The binder, a nanobody, covered a largely helical surface of a LysR family transcriptional regulator from Enterobacteriaceae. Nonpolar side chains lay among polar and charged ones there, and the binder reached them through its third complementarity-determining loop (CDR3).

Target sequence, possibly a single domain of the protein: MSAQDRQTLSLPSLRNLQAFIAVANALSIHQAAEQLNVTPSAVSHQIASLESWMGKKLFIRSGKGVQLTPTGEKYLREVSAAMSAIGRATDQIVKEKDNAVLRVHSSPTFGSSCL

Starting nanobody sequence: QVQLVESGGGLVQAGGSLRLSCAASGRTSSLKAMGWFRQAQGKEREFVATIRLSGGSTYYTNSVKGRFTISRDDATNTVYLQMNSLKPEDTAIYYCAASEIDFFPGLPRDVLYDYWGQGTQVTVSS

A model of the two together, with the target as the first chain:
């Protein structure tokens, strides 16, 4: 495994992307923090980390609070579409029935499967 | 390739009600959500409500919660906005919008919508 292979991965963290989407939709760090069940300072750090990693500003301050830059609006569309596709793939797998639908043990599992 | 047609706008006195309709036609099988935006004269277009076409989850802007209800008729690919207790501040052109993005809790940014209707005027007089 070469050093060049290790340098080809270029994805931001999922946590930072989720914070970005939540702030972009709410245009409010406090509302995003409530939605994500984390502190406002954690959300601010996640946004700053994402912007630093990308070398781009996604948000700006305004008289109305937080607003998206034009780059931020484009990124919101792209990331939301990608996350939607991931969510669909996950939902499809979770809703599939297992080949062995009968269980022989009483365990604290839920419904028809372990999810 | 998707067309959205709004109807049901008009003039109504404050405290009154209107029901807007949005019929989707064309390649509608790709649609995941439909919603309503509005634009008052001299203002930016703002989000009103969205409904997820799978499962029917809804999301509203705060200023219309409890007064407006978005709903859907699966059989006709039609989405409705029931607007009750109307105020002069609700005066705007109302736009139907549709998205191929399936993301919850709602789609409150206009950049997330792929298709737009031509709009229908709602005027609330005092």
């Amino acid at each position: 495994m070469s050093a060049q292979d290790r340098q080809t991965l270029s994805l931001p963290s999922l946590r930072n992307l989720q914070a970005f989407i939540a702030v972009a939709n709410a245009l409010s760090i406090h509302q995003a923090a409530e939605q994500l069940n984390v502190t406002p300072s954690a959300v601010s750090h996640q946004i700053a980390s994402l912007e630093s990693w990308m070398g781009k500003k996604l948000f700006i301050r305004s008289g109305k609070g937080v607003q998206l830059t034009p780059t931020g609006e484009k990124y919101l569309r792209e990331v939301s579409a990608a996350m939607s596709a991931i969510g669909r793939a996950t939902d499809q797998i979770v809703k599939e029935k297992d080949n062995a639908v009968l269980r022989v043990h009483s365990s604290p599992t839920f419904g028809s499967s372990c999810l | 390739q998707v067309q959205l047609v709004e109807s049901g706008g008009g003039l109504v006195q404050a405290g009154g009600s209107l029901r807007l309709s949005c019929a989707a036609s064309g390649r509608t099988s790709s649609l995941k959500a439909m919603g309503w935006f509005r634009q008052a004269q001299g203002k930016e277009r703002e989000f009103v409500a969205t409904i997820r076409l799978s499962g029917g989850s809804t999301y509203y802007t705060n200023s219309v919660k409890g007064r407006f209800t978005i709903s859907r008729d699966d059989a006709t690919n039609t989405v409705y906005l029931q607007m009750n207790s109307l105020k002069p501040e609700d005066t705007a052109i109302y736009y139907c919008a549709a998205s191929e993005i399936d993301f919850f809790p709602g789609l409150p940014r206009d950049v997330l919508y792929d298709y737009w209707g031509q709009g229908t005027q709602v005027t609330v007089s005092s």

Residues are numbered sequentially along each chain, without an antibody numbering scheme. At the outset, CDR3 spanned the target's Ile21, Asn25 and Gln35 and a helical stretch from Leu76 to Ser84. All structures and effects here were computed rather than measured, each outcome reflecting how a predicted interface scored. Every mutation was made in the binder and judged against the parent sequence, the best design up to that point.

## Design 1: position 109

The mutation p.Arg109Ser was predicted to weaken binding. In the parent sequence, this CDR3 arginine lay against the target's Asn25 and Leu76, whereas the serine variant could not be placed reliably on the target. Serine was probably too short to cover the same surface, and arginine was kept.

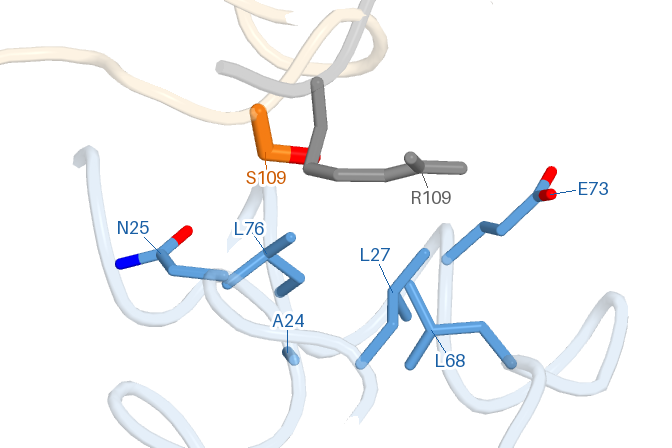
The p.Arg109Ser site near target Asn25 and Leu76, with the old side chain in gray, the new one in orange and target residues in blue. Here and below, any dashes link polar atoms that lie close in one sampled model; the discussion ignores those that don't recur across predictions.

## Design 2: position 103

With p.Phe103Met, computed binding went up. Phenylalanine had touched the target's Ile21 and Met83; methionine retained Ile21 and exchanged Met83 for Ser80. Its flexible, nonpolar chain may have settled more easily between these residues. This design became the parent sequence.

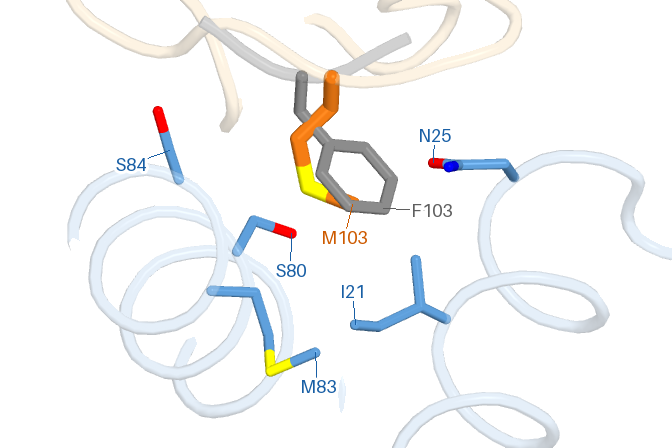
The mutation p.Phe103Met among target Ile21, Ser80 and Met83.

## Design 3: position 101

The p.Ile101Gln design was far inferior by the score and was discarded. Isoleucine in CDR3 had rested on Arg77, Ser80 and Ala81 of the target, but glutamine yielded no dependable model of the complex. A polar amide was presumably a poor partner for the alanine methyl group and the hydrocarbon stem of the arginine.

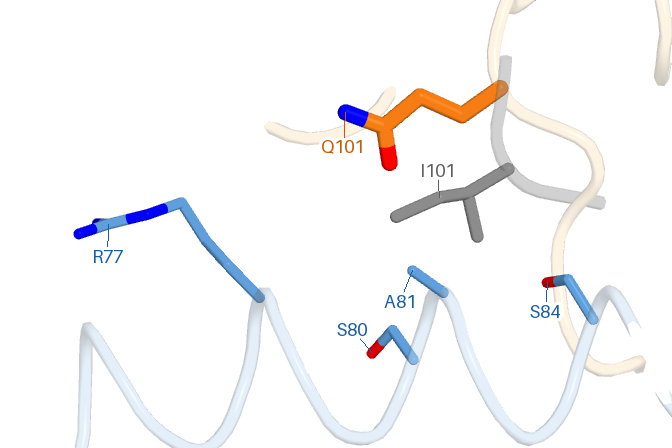
Target Arg77, Ser80 and Ala81 around p.Ile101Gln.

## Design 4: position 109

After p.Arg109Leu, the modelled interaction became much weaker. In the current parent sequence, Arg109 contacted the target's Asn25, Leu27 and Leu76 and formed a salt bridge with Glu73. With leucine, the binding position was uncertain. Nonpolar character alone apparently could not replace the reach and charged tip of arginine, which stayed.

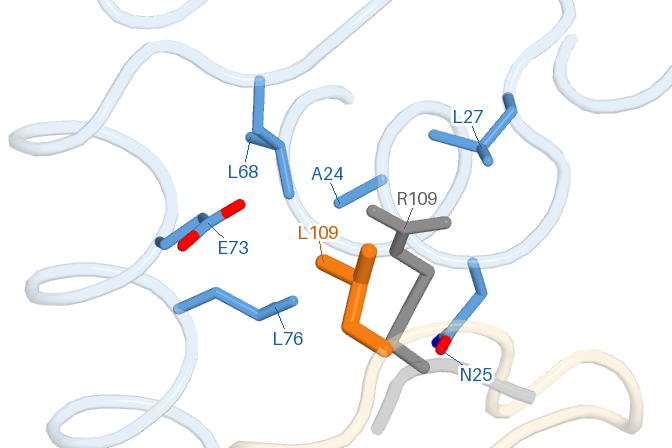
The mutation p.Arg109Leu beside target Asn25, Leu27, Glu73 and Leu76.

## Design 5: position 101

The p.Ile101Leu variant was expected to be a weaker binder and was set aside. Isoleucine's fit against target Arg77, Ser80 and Ala81 gave way to an unreliable placement of the nanobody. Because the two residues are isomers that branch at different carbons, the result suggested that shape mattered here as well as hydrophobicity.

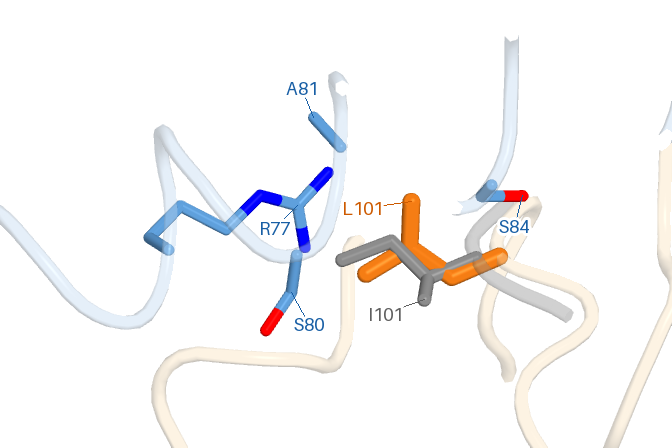
The p.Ile101Leu site facing target Arg77, Ser80 and Ala81.

## Design 6: position 32

The modelled interaction grew stronger with p.Lys32Tyr, in CDR1. Lysine had only grazed the target's Arg88, while tyrosine packed against it. Replacing a like charge with an aromatic ring, a common partner for arginine, plausibly explained the gain. The binder's Asp102 also gained contact with Arg88, and its Arg52 formed a salt bridge with target Asp91. Tyr32 was carried forward.

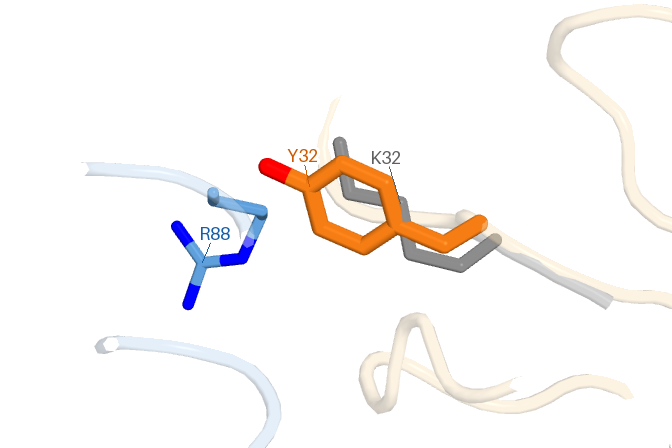
The mutation p.Lys32Tyr next to target Arg88.

## Design 7: position 101

Computed binding fell sharply with p.Ile101Tyr. Where isoleucine had fitted against the target's Arg77, Ser80 and Ala81, tyrosine left the complex without a credible arrangement. The ring was probably too bulky for a site so close to the helix. The parent sequence was unchanged.

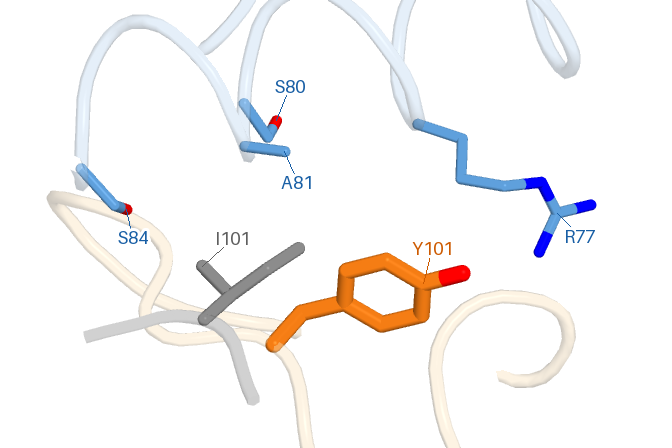
Target Arg77, Ser80 and Ala81 with p.Ile101Tyr.

## Design 8: position 102

The p.Asp102Asn design was predicted to bind much more weakly. This CDR3 aspartate had made a backbone hydrogen bond with target Ser84 and leaned on Arg88; the asparagine variant had no trustworthy placement. Asparagine is nearly the same size but neutral, which pointed to a role for negative charge near Arg88. Aspartate was retained.

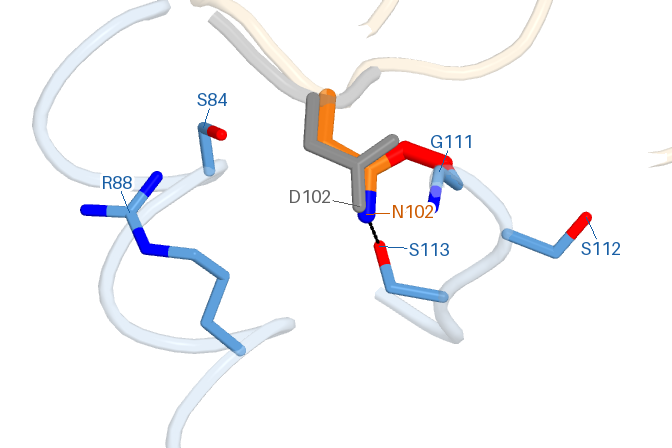
The mutation p.Asp102Asn near target Ser84 and Arg88.

## Design 9: position 31

The p.Leu31Ile design was superior by the score and became the parent sequence. Neither side chain at this CDR1 position touched the target consistently, and the salt bridge from binder Arg52 to target Asp91 disappeared. The contacts therefore did not explain the gain, although an effect on loop shape was possible.

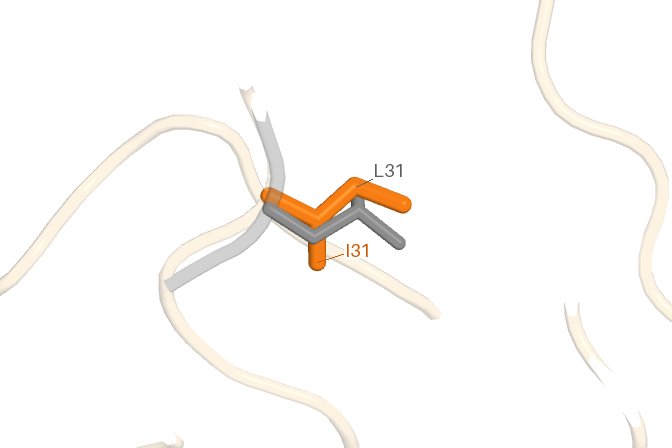
The p.Leu31Ile site, with no target residue close enough to be drawn.

## Design 10: positions 108 and 110

With the CDR3 pair p.Pro108Leu/p.Asp110Pro, the nanobody was predicted to bind more tightly. Leu108 kept the proline's packing against target Asn25 and added a backbone hydrogen bond with it; unlike proline, leucine has a backbone NH to donate. Asp110 had placed a negative charge near the target's Glu73, whereas Pro110 was neutral and made no persistent contact.

Nearby in the binder, Leu107 gained a backbone hydrogen bond with Asn25, and Arg109 reached target Ala24. Better hydrogen bonding and relief of repulsion could both have contributed, but neither mutation was tested alone. Both were carried forward.

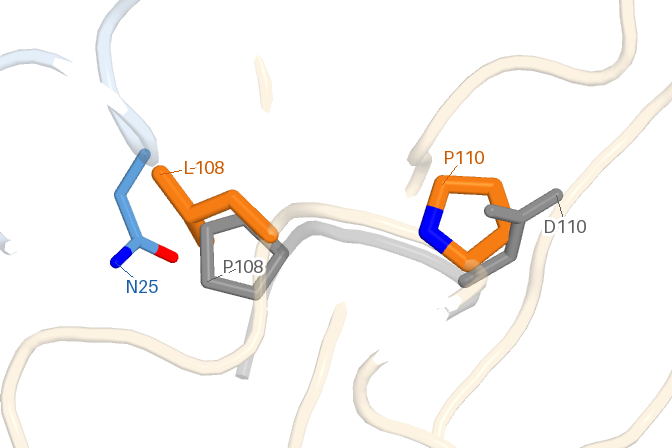
The double mutation p.Pro108Leu/p.Asp110Pro with target Asn25.

## Design 11: position 103

Computed binding was essentially unchanged by p.Met103Tyr. Methionine had contacted target Ile21 and Ser80, while tyrosine touched Ile21 and Met83, as the original phenylalanine had. The site evidently could accommodate a ring, but with no clear advantage, methionine remained.

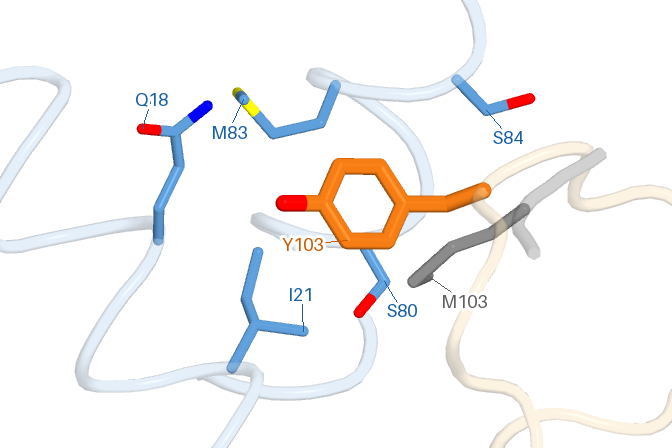
The mutation p.Met103Tyr among target Ile21, Ser80 and Met83.

## Design 12: positions 103 and 109

The p.Met103His/p.Arg109Tyr variant was expected to be a far weaker binder and was dropped. In the parent sequence, Met103 lay on target Ile21 and Ser80, and Arg109 extended across Ala24, Asn25, Leu27 and Leu76. The variant could not be positioned with confidence. Two flexible chains had become rigid rings, and either or both might have fitted poorly.

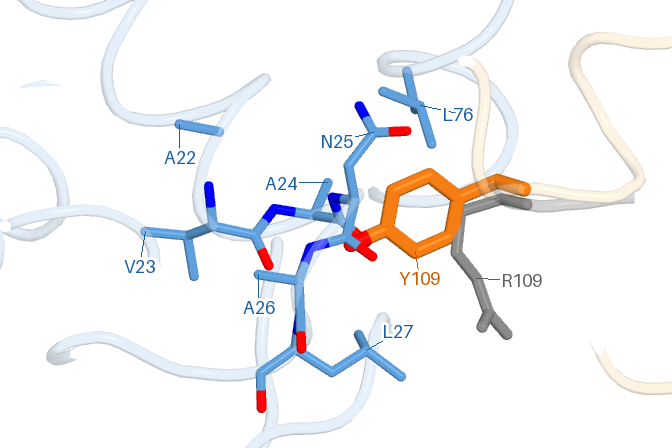
The p.Arg109Tyr side chain near target Ala24, Asn25, Leu27 and Leu76, with the variant overlaid on the parent's pose.

## Design 13: positions 101 and 109

The combination p.Ile101Val/p.Arg109His was markedly inferior by the score. Valine, one carbon smaller than isoleucine, kept target Ser80 but lost Arg77 and Ala81. Histidine made a backbone hydrogen bond with Asn25 and touched Leu68, Glu73 and Leu76, giving up arginine's packing on Ala24, Asn25 and Leu27. Lost packing at either position could have been responsible, and neither mutation was adopted.

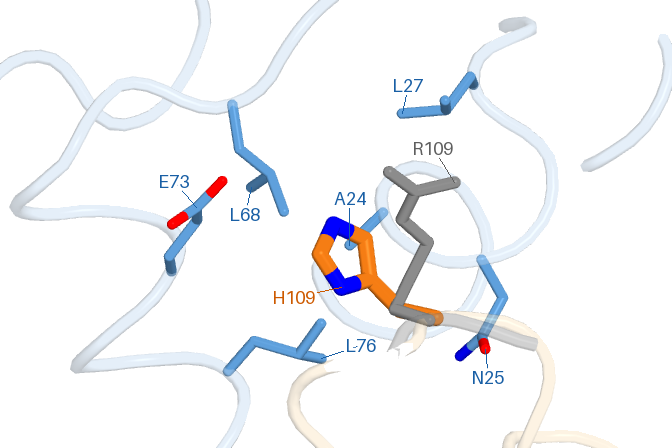
The mutation p.Arg109His among target Asn25, Leu68, Glu73 and Leu76.

## Design 14: position 103

The modelled interaction weakened with p.Met103Arg. Arginine preserved methionine's contact with target Ile21 but not with Ser80. Although the binder's Gly106 gained a backbone hydrogen bond with Asn25, a charged group was probably unwelcome in this largely nonpolar site. Methionine stayed.

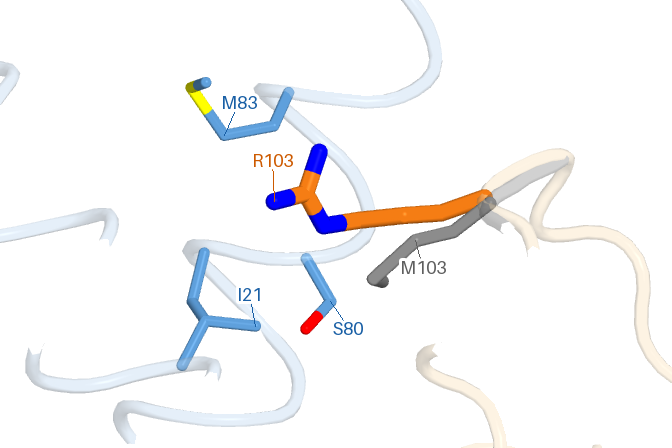
Target Ile21, Ser80 and Met83 around p.Met103Arg.

## Design 15: position 102

With p.Asp102Tyr, computed binding dropped steeply. Tyrosine kept aspartate's backbone hydrogen bond with target Ser84 and its contact with Arg88, added packing on Ser84, Gly87 and Asp91, and hydrogen bonded to Asp91. However, binder Tyr32 lost Arg88, and Ile101 lost Ala81. The ring seemed to disturb its neighbors and, like asparagine, lacked the negative charge. The mutation was rejected.

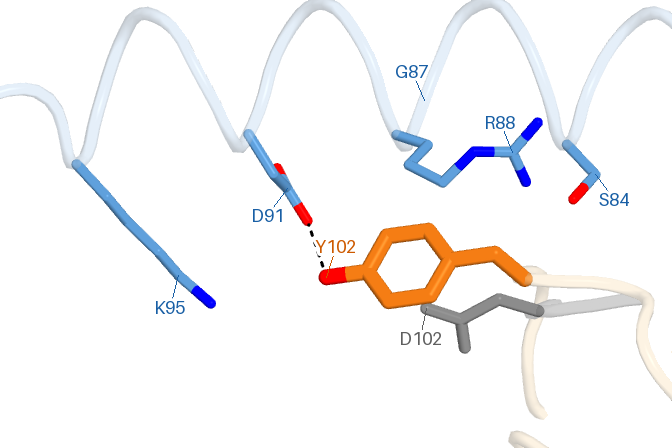
The mutation p.Asp102Tyr beside target Ser84, Gly87, Arg88 and Asp91.

## Design 16: position 112

The p.Leu112Phe design was predicted to bind far more weakly and was not kept. This CDR3 leucine had packed on target Leu76 and formed a backbone hydrogen bond with Arg77. Phenylalanine touched Asn25, Leu76 and Ser80 but lost that bond. Elsewhere, binder Ile101 lost Ala81, Leu107 lost its hydrogen bond with Asn25, and Arg109 lost Leu76, suggesting that the larger side chain displaced the loop.

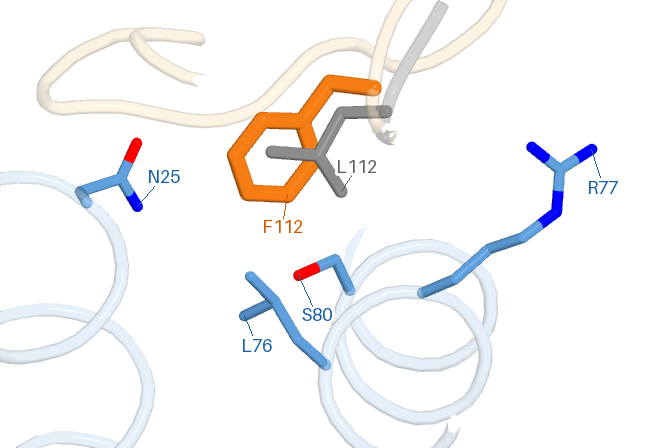
The mutation p.Leu112Phe among target Asn25, Leu76, Arg77 and Ser80.

## The resulting binder

Design 10 was the best overall, carrying p.Leu31Ile/p.Lys32Tyr/p.Phe103Met/p.Pro108Leu/p.Asp110Pro. Its interface was modelled with confidence, and it was predicted to bind much more tightly than the starting nanobody.

Final sequence: QVQLVESGGGLVQAGGSLRLSCAASGRTSSIYAMGWFRQAQGKEREFVATIRLSGGSTYYTNSVKGRFTISRDDATNTVYLQMNSLKPEDTAIYYCAASEIDMFPGLLRPVLYDYWGQGTQVTVSS

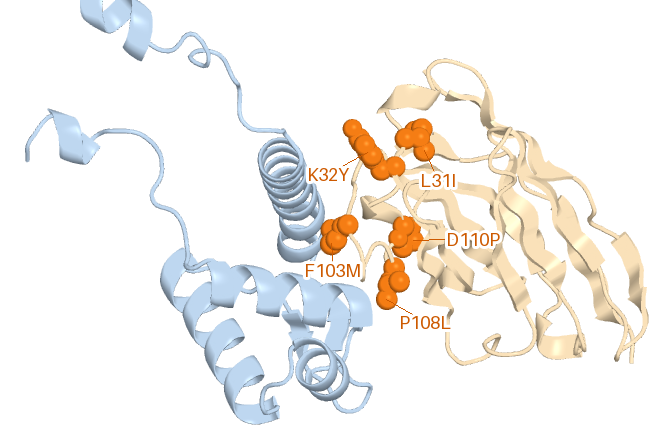
The whole final complex, with the target in pale blue, the binder in pale orange and side chains that differ from the start as orange spheres.

The predictions favored a closely fitted CDR3: isoleucine at 101 against target Arg77, Ser80 and Ala81, negatively charged aspartate at 102 near Arg88, long-reaching arginine at 109 across Ala24, Asn25, Leu27 and Leu76, and leucine at 112 on Leu76. Position 103 suited an uncharged side chain, methionine or tyrosine, against Ile21. In CDR1, tyrosine at 32 was preferred beside Arg88, as was isoleucine at 31 for less evident reasons. Leu108 and Pro110 were favored as a pair, accompanied by backbone hydrogen bonds from positions 107 and 108 to Asn25. Binder Pro105 on target Gln35 and the salt bridge from Asp114 to Arg77 were present at both start and finish but went untested.

The predictions argued against replacing Ile101 or Arg109, neutralizing Asp102, placing a positive charge at 103, and probably setting like charges beside the target's Arg88 or Glu73. They also disfavored bulky rings at 102 and 112, whose added contacts came at the expense of their neighbors'.